Design review of a nanobody against a bacterial tetratricopeptide repeat-containing protein

The target was a bacterial tetratricopeptide repeat-containing protein with this sequence: MEKRLAMLENLTSSGKADAFAWYALALEYKSKGRIDDALQTFSTLRDKDPGYIPMYLMAGSMLVEAGREDEARTWLHDGIERASAAGNAHARDEMTALLESIA

The starting nanobody, numbered sequentially rather than by an antibody scheme, was: QVQLVETGGGLVQPGGSLRLSCAASGFTFSKSYMGWARQVPGKGLEWVSRISDDGSAEYQDSVKGRFTISRDNAKSTVYLQMNSLKPEDTAVYYCAKTSKYAPNGLLLWGQGTQVTVSS

Predicted starting complex, target first:
């Protein structure tokens, strides 16, 4: 587990990591309870690839679990917009349901 | 809790075959999309294959025709049959629970199993 985090940190610091690598790093931080590191990593991913739909639900869900509902609403709203624009009804509906659960 | 445990890795000659297994627990396996990702030395993390809850399979272009993903819902197990292995396939292979809307939408993943293809 610690080896995987180090590998992901090295990969993302290389300057050539794709969205999947950044997403995996954020998940690794989240799994270790490092919520602010995970959120910063999701934010970096969003700057690099705002169309990477899986990050919006995951970041939103993480923030809901942490009781950070205003931040979660922002991520979910952005994710719903991106999923709608991409025609991804499954992702849109899942994020809408989560957003409604905290309204 | 949720666990994904990979087995079946090892050392194999080019052209050889390996079958990876992944035992899953702690979630409704039969309703989940499952898959494999790999970390290739000196490159990066990439998805390899995904299998839907109904058994529909997707593959990265570099492994199509050589790798086959399958699942056994009764055993809560996903498999990756790897044929015609090449040195480029050398990687740590991770079993994963994946999202329904993207093959690279990783949700959870195991500790990995090493596959080494040496010439």
């Amino acid at each position: 587990m610690e080896k995987r985090l180090a590998m992901l940190e090295n990969l993302t610091s290389s300057g050539k990591a794709d969205a999947f690598a950044w997403y995996a790093l954020a998940l690794e931080y989240k799994s270790k309870g490092r919520i602010d590191d995970a959120l910063q990593t999701f934010s970096t991913l969003r700057d690099k690839d705002p169309g990477y739909i899986p990050m919006y639900l995951m970041a939103g869900s993480m923030l809901v679990e942490a009781g950070r509902e205003d931040e979660a609403r922002t991520w979910l709203h952005d994710g719903i917009e991106r999923a709608s624009a991409a025609g991804n009804a499954h992702a849109r509906d899942e994020m809408t349901a989560l957003l409604e659960s905290i309204a | 809790q949720v666990q994904l445990v990979e087995t079946g890795g090892g050392l194999v000659q080019p052209g050889g075959s390996l079958r990876l297994s992944c035992a899953a627990s702690g979630f409704t396996f039969s309703k989940s999309y499952m898959g494999w990702a790999r970390q290739v030395p000196g490159k990066g993390l990439e998805w390899v294959s995904r299998i839907s809850d109904d058994g529909s399979a997707e593959y990265q272009d570099s492994v199509k025709g050589r790798f086959t993903i399958s699942r056994d819902n009764a055993k809560s197990t996903v498999y990756l049959q790897m044929n015609s292995l090449k040195p480029e396939d050398t990687a740590v292979y991770y079993c994963a629970k994946t999202s329904k809307y993207a093959p690279n939408g990783l949700l959870l993943w195991g500790q990995g199993t090493q596959v080494t293809v040496s010439s």

All structures and outcomes here were computed, and none was checked by experiment.

The first mutant changed N to D at position 104 and L to I at position 106, both in the binder's CDR3 loop. N104 had lain against target F20 and Y52, with a backbone hydrogen bond to Y52. L106 had touched target F20, Y23 and L27, with a backbone hydrogen bond to Y23. Predicted affinity stayed about level, and the starting design remained the running best. D104 kept the same contacts, while I106 lost only the packing against Y23. Similar side-chain sizes probably made both swaps tolerable.

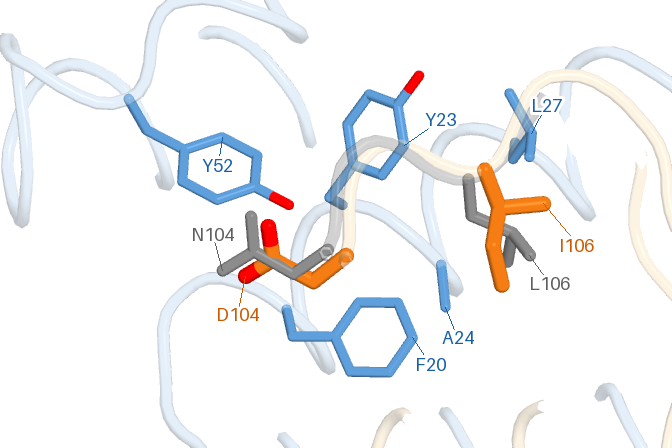
N to D at position 104 and L to I at position 106 near target F20, Y23, L27 and Y52, with old side chains gray, new ones orange and target residues blue. Throughout, dashed lines are the polar contacts of just the one model drawn; only those that persist from model to model count as bonds in the text.

The next mutant, also in CDR3, combined K to N at position 100 with Y to W at position 101. K100 had made no lasting contact, and Y101 had rested on target P54 and A91. The modelled interaction got stronger, and this became the running best. N100 found no steady partner, but W101 spread across target I53, P54, L57, H90 and A91, with a hydrogen bond to E94 and a backbone hydrogen bond to N88. The larger ring offered a plausible explanation, although the paired mutations could not be credited separately.

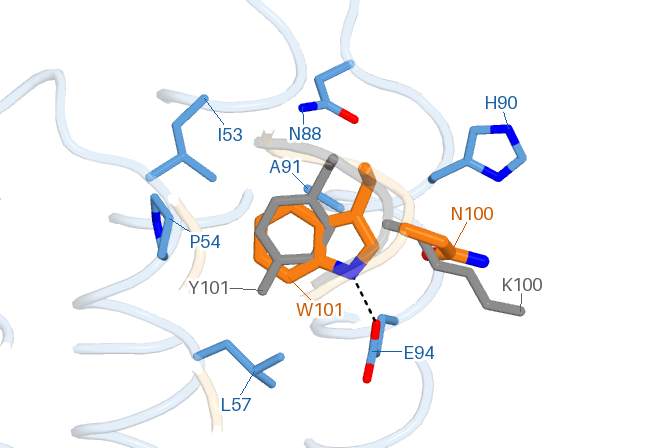
K to N at position 100 and Y to W at position 101, with target I53, P54, H90, A91 and E94.

On that background, N to D at position 104 was tried alone. N104 now lay against only target Y52, still with its backbone hydrogen bond. There was no appreciable change in predicted affinity, so the mutation was not kept. D104 reproduced both contacts, suggesting that its charge mattered little in this setting.

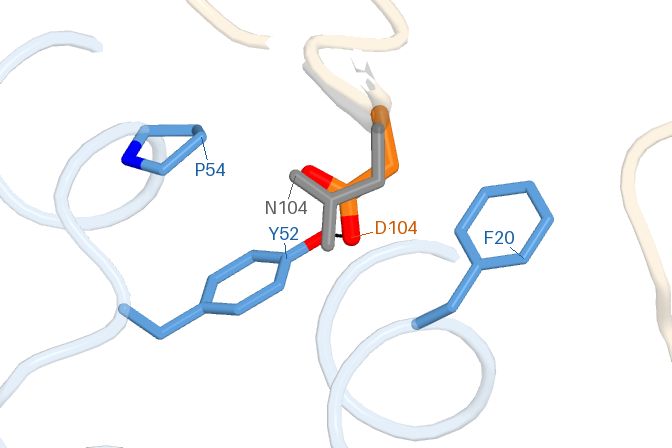
N to D at position 104 beside target F20, Y52 and P54.

Another mutant changed L to Q at position 106, where the leucine had nestled among target F20, Y23, A24 and L27 and made a backbone hydrogen bond to Y23. Predicted affinity fell sharply. The nanobody could no longer be placed reliably on the target, leaving no new contacts to interpret. A polar amide was probably a poor match for this hydrophobic patch, where it would shed water with little compensation.

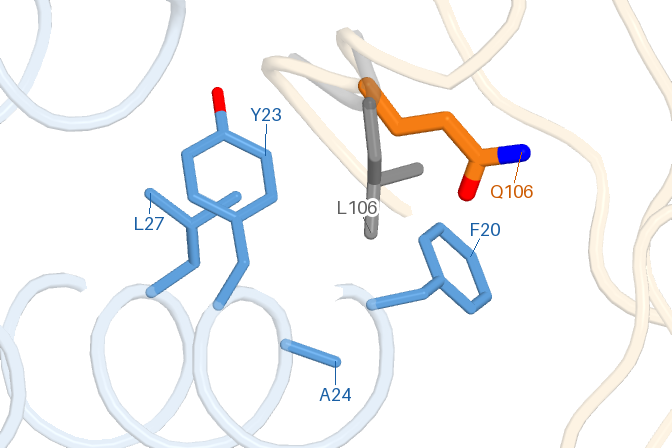
L to Q at position 106, with target F20, Y23, A24 and L27.

W to I at position 101 was then paired with L to W at position 106. W101 had covered the target surface around P54 and H90 and bonded to E94, while L106 had occupied the patch from F20 to L27. The modelled interaction became much weaker than that of the running best. Both backbone hydrogen bonds survived, but I101 packed only against target A91 and W106 only against F20. Isoleucine may have been too small for one site and tryptophan too bulky for the other, though their shares of the loss were unresolved.

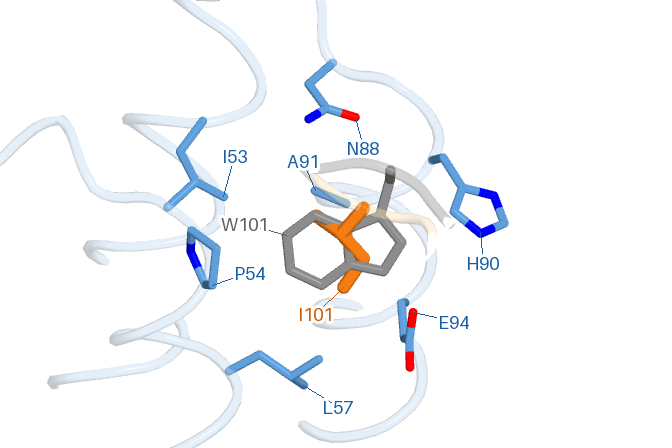
W to I at position 101, with target P54, N88, H90, A91 and E94.

The following mutant carried W to N at position 101 and N to L at position 104. The tryptophan had reached from target I53, P54 and L57 across to H90, A91 and E94, and N104 had engaged Y52. Predicted affinity dropped. N101 touched only target H90, L104 merely grazed Y52, and binder A102 lost its contact with target P54. Thinner contact at either mutated site could have been responsible.

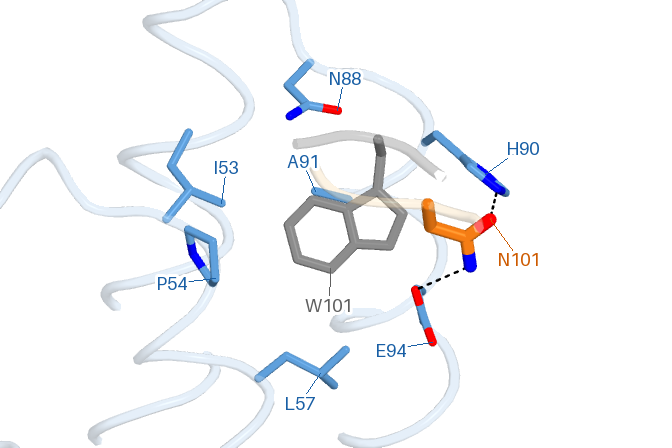
W to N at position 101 in the double mutant, near target P54, H90 and A91.

W to N at position 101 was also made alone, replacing the same ring contacts and the bond to target E94. The modelled interaction was weaker than the running best's. N101 retained target H90, A91 and the backbone hydrogen bond to N88, but did not reach I53, P54, L57 or E94. This mutation was therefore enough to cause a loss, probably because a short polar side chain left the hydrophobic surface uncovered.

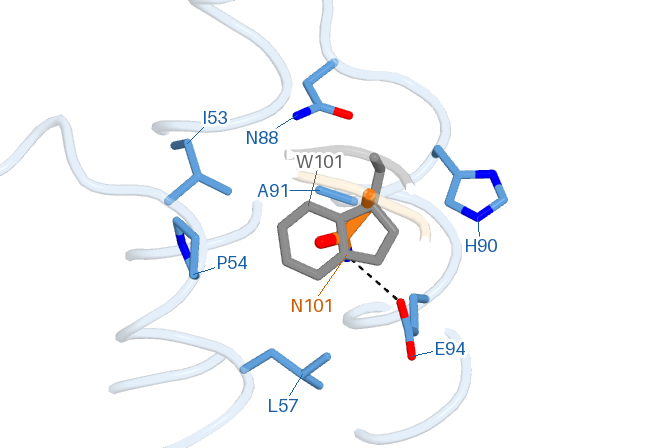
W to N at position 101 alone, with target I53, P54, N88, H90 and A91.

Farther along CDR3, L to V at position 107 replaced a residue that had only brushed target L57's neighbour M58 and target L27. Predicted affinity hardly moved, and the running best stood. V107 still skimmed L27. Binder W101 lost its packing on target L57 and its backbone bond to N88, and binder A102 left target P54, without evident cost. The leucine had apparently contributed little, so shortening it made little difference.

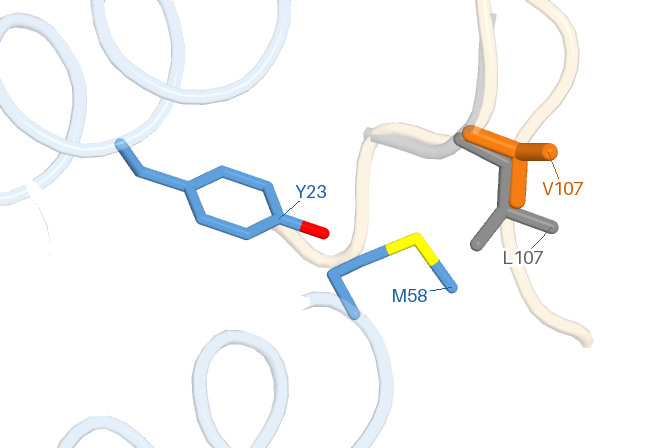
L to V at position 107 near target Y23 and M58.

Next came W to V at position 101, where the indole ring had spanned target I53, P54, L57, H90 and A91. This lowered predicted affinity. V101 kept P54, A91 and the backbone hydrogen bond to N88, but lost the other packing and the bond to E94. Binder N104 regained target F20. Hydrophobicity alone seemed insufficient when the side chain was this small.

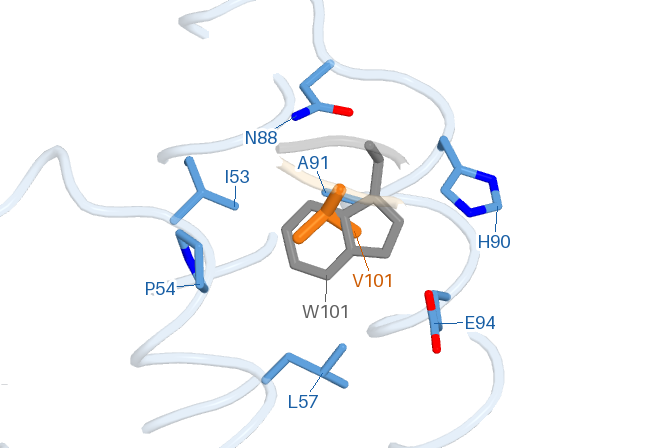
W to V at position 101, with target P54, N88, A91 and E94.

A further mutant changed W to F at position 101, again replacing the ring that lay across the target's P54 and H90 surface and bonded to E94. The modelled interaction was about as strong as before, and the running best kept its tryptophan. F101 touched target I53, P54, L57, H90 and A91 without either hydrogen bond. Elsewhere, target F20 gained binder N104 and lost binder W47, and target P54 lost binder A102. Broad aromatic packing thus appeared to matter more at position 101 than hydrogen bonding. The starting tyrosine, though aromatic too, had covered less of this surface.

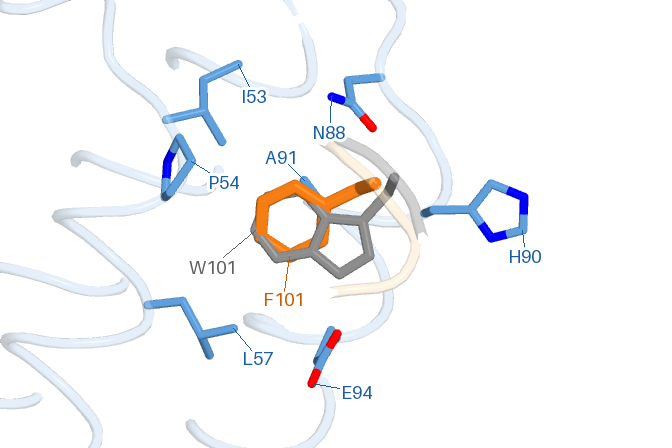
W to F at position 101 among target I53, P54, L57, H90 and A91.

W to D at position 101 put a carboxylate where the tryptophan had packed on that surface and hydrogen-bonded to target E94. A large fall in predicted affinity followed. D101 touched only target H90 and A91, with its negative charge close to that of E94, and binder A102 lost target P54. Charge repulsion probably compounded the lost packing, which would explain why aspartate fared worse than the similarly sized asparagine.

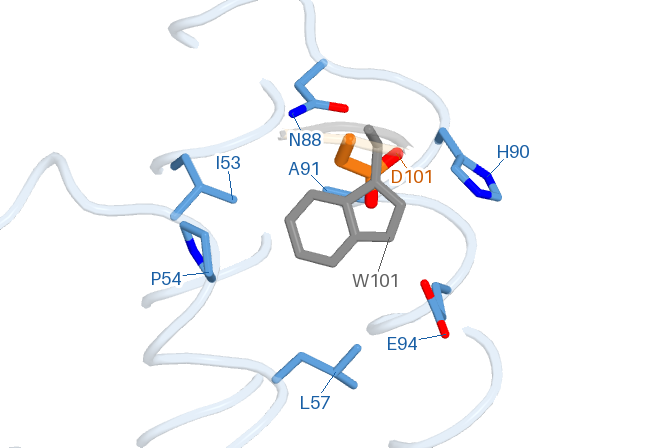
W to D at position 101 beside target H90, A91 and E94.

The next mutation was L to Y at position 107, where the leucine had made only glancing contact with target L27 and M58. Predicted affinity rose, making this mutant the running best. Y107 settled against target L57 and M58 and hydrogen-bonded to E94. Binder W101 gave up target L57 and the backbone bond to N88, while binder N104 gained target F20 and binder W47 lost it. The longer side chain likely helped by reaching underused surface and bringing a hydroxyl to the target's carboxylate.

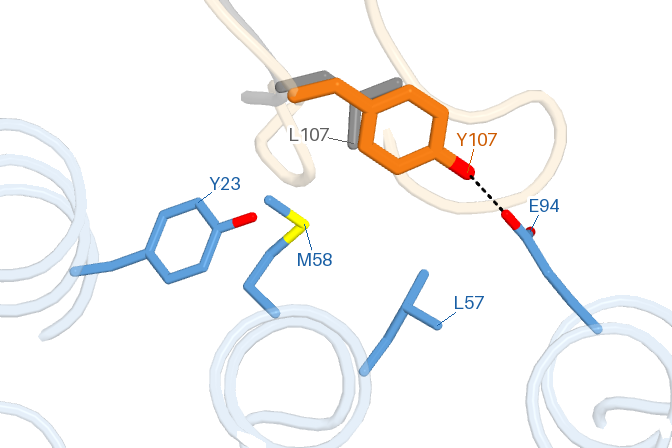
L to Y at position 107, with target Y23, L57, M58 and E94.

With Y107 in place, W to I at position 101 was combined with N to I at position 104. W101 had contacted target I53, P54, N88, H90 and A91 and bonded to E94. N104 had touched target F20 and Y52, with a backbone hydrogen bond to the latter. The modelled interaction weakened greatly, and no dependable binding arrangement emerged. Losing the aromatic ring was a plausible cause, given the earlier mutants, but the effect of I104 could not be separated from it.

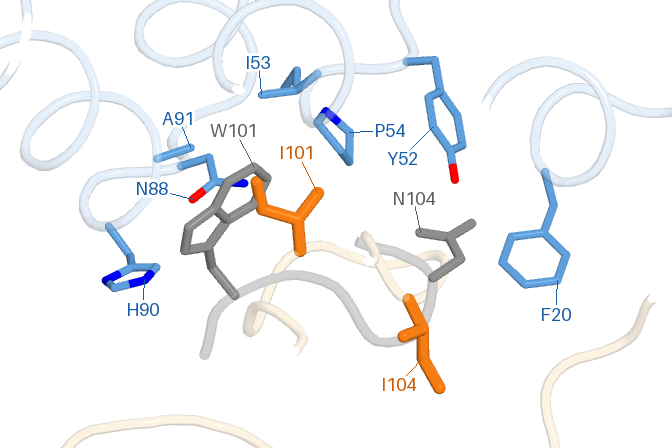
W to I at position 101 and N to I at position 104, with target F20, Y52, P54 and H90.

N to F at position 100 altered a residue that had been only just within reach of target H90. Predicted affinity declined, and N100 was retained. F100 packed against H90 more fully than the asparagine had, so the contacts did not explain the loss.

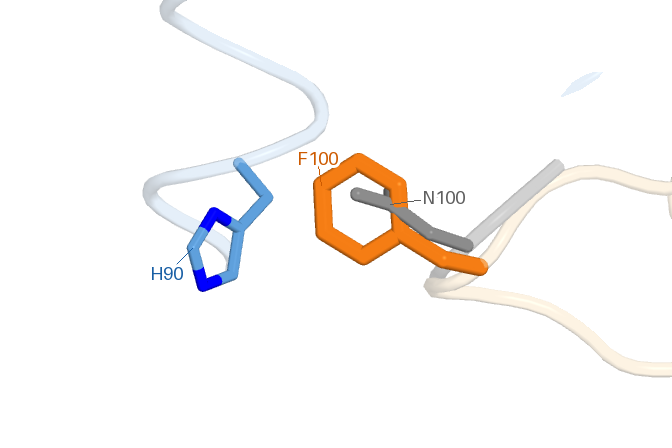
N to F at position 100 beside target H90.

N to D at position 104 was then tried on the running best containing Y107. N104 had rested on target F20 and Y52, with a backbone hydrogen bond to Y52. The modelled interaction strengthened, and this mutant became the running best. D104 kept the packing, but its hydrogen bond to Y52 was now a side-chain one, and binder L106 lost target L27. A carboxylate accepting a bond from the tyrosine hydroxyl may have supplied the gain. In the earlier D104 mutants the bond had remained a backbone one and predicted affinity had held level, so the benefit appeared to depend on the surrounding loop.

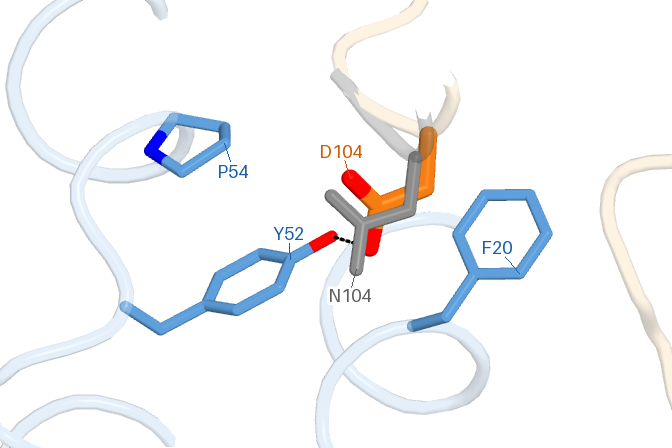
N to D at position 104, with target F20, Y52 and P54.

Y to F at position 107 removed the hydroxyl from a residue that had packed against target L57 and M58 and hydrogen-bonded to E94. Predicted affinity fell steeply, and the tyrosine stayed. F107 still touched L57 and M58 but could not bond to E94. Binder D104 also gained a backbone bond to target Y52, and binder N100 lost target H90. Because the ring contacts persisted, the missing hydroxyl bond was the likeliest cause.

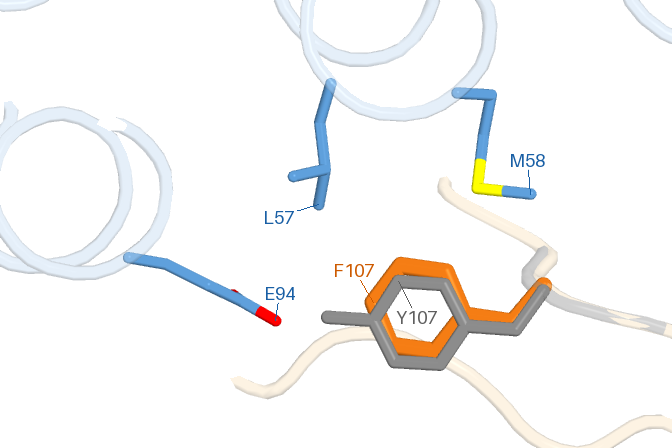
Y to F at position 107 near target L57, M58 and E94.

The best design overall carried K to N at position 100, Y to W at position 101, N to D at position 104 and L to Y at position 107. Its interface was confidently modelled, and its predicted affinity was far above that of the start. Its sequence was: QVQLVETGGGLVQPGGSLRLSCAASGFTFSKSYMGWARQVPGKGLEWVSRISDDGSAEYQDSVKGRFTISRDNAKSTVYLQMNSLKPEDTAVYYCAKTSNWAPDGLYLWGQGTQVTVSS

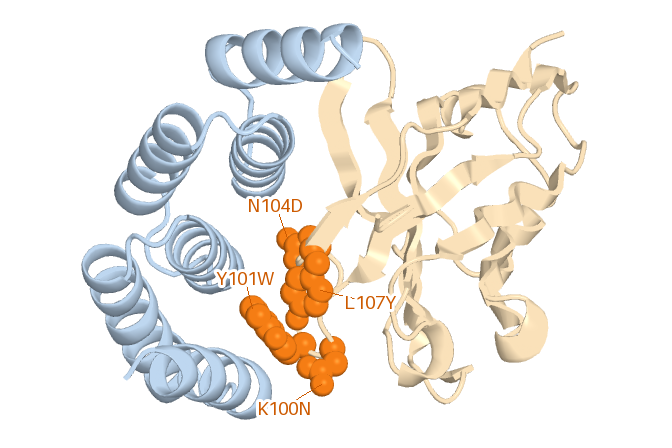
The whole final complex, with the target pale blue, the binder pale orange and the side chains that differ from the start as orange spheres.

The predictions favored a broad aromatic side chain at binder position 101, covering target I53, P54, H90 and A91, with W and F about equal where they were compared. At position 107 they favored tyrosine, with its ring on target L57 and M58 and its hydroxyl bonded to E94. Position 106 suited a medium-sized aliphatic residue, L or I, against target F20, with a backbone hydrogen bond to Y23. Position 104 accepted N or D beside target Y52, and D came out ahead only once Y107 was present. The binder's framework supplied the rest of the interface and was never varied: Q39 met target M7, L45 met F20, Y94 and G110 engaged R4, and W109 lay on R4, L8 and A24.

The predictions disfavored small side chains at binder position 101, especially an acidic one next to target E94. They also argued against glutamine at position 106, phenylalanine at position 100, and removing the hydroxyl from Y107.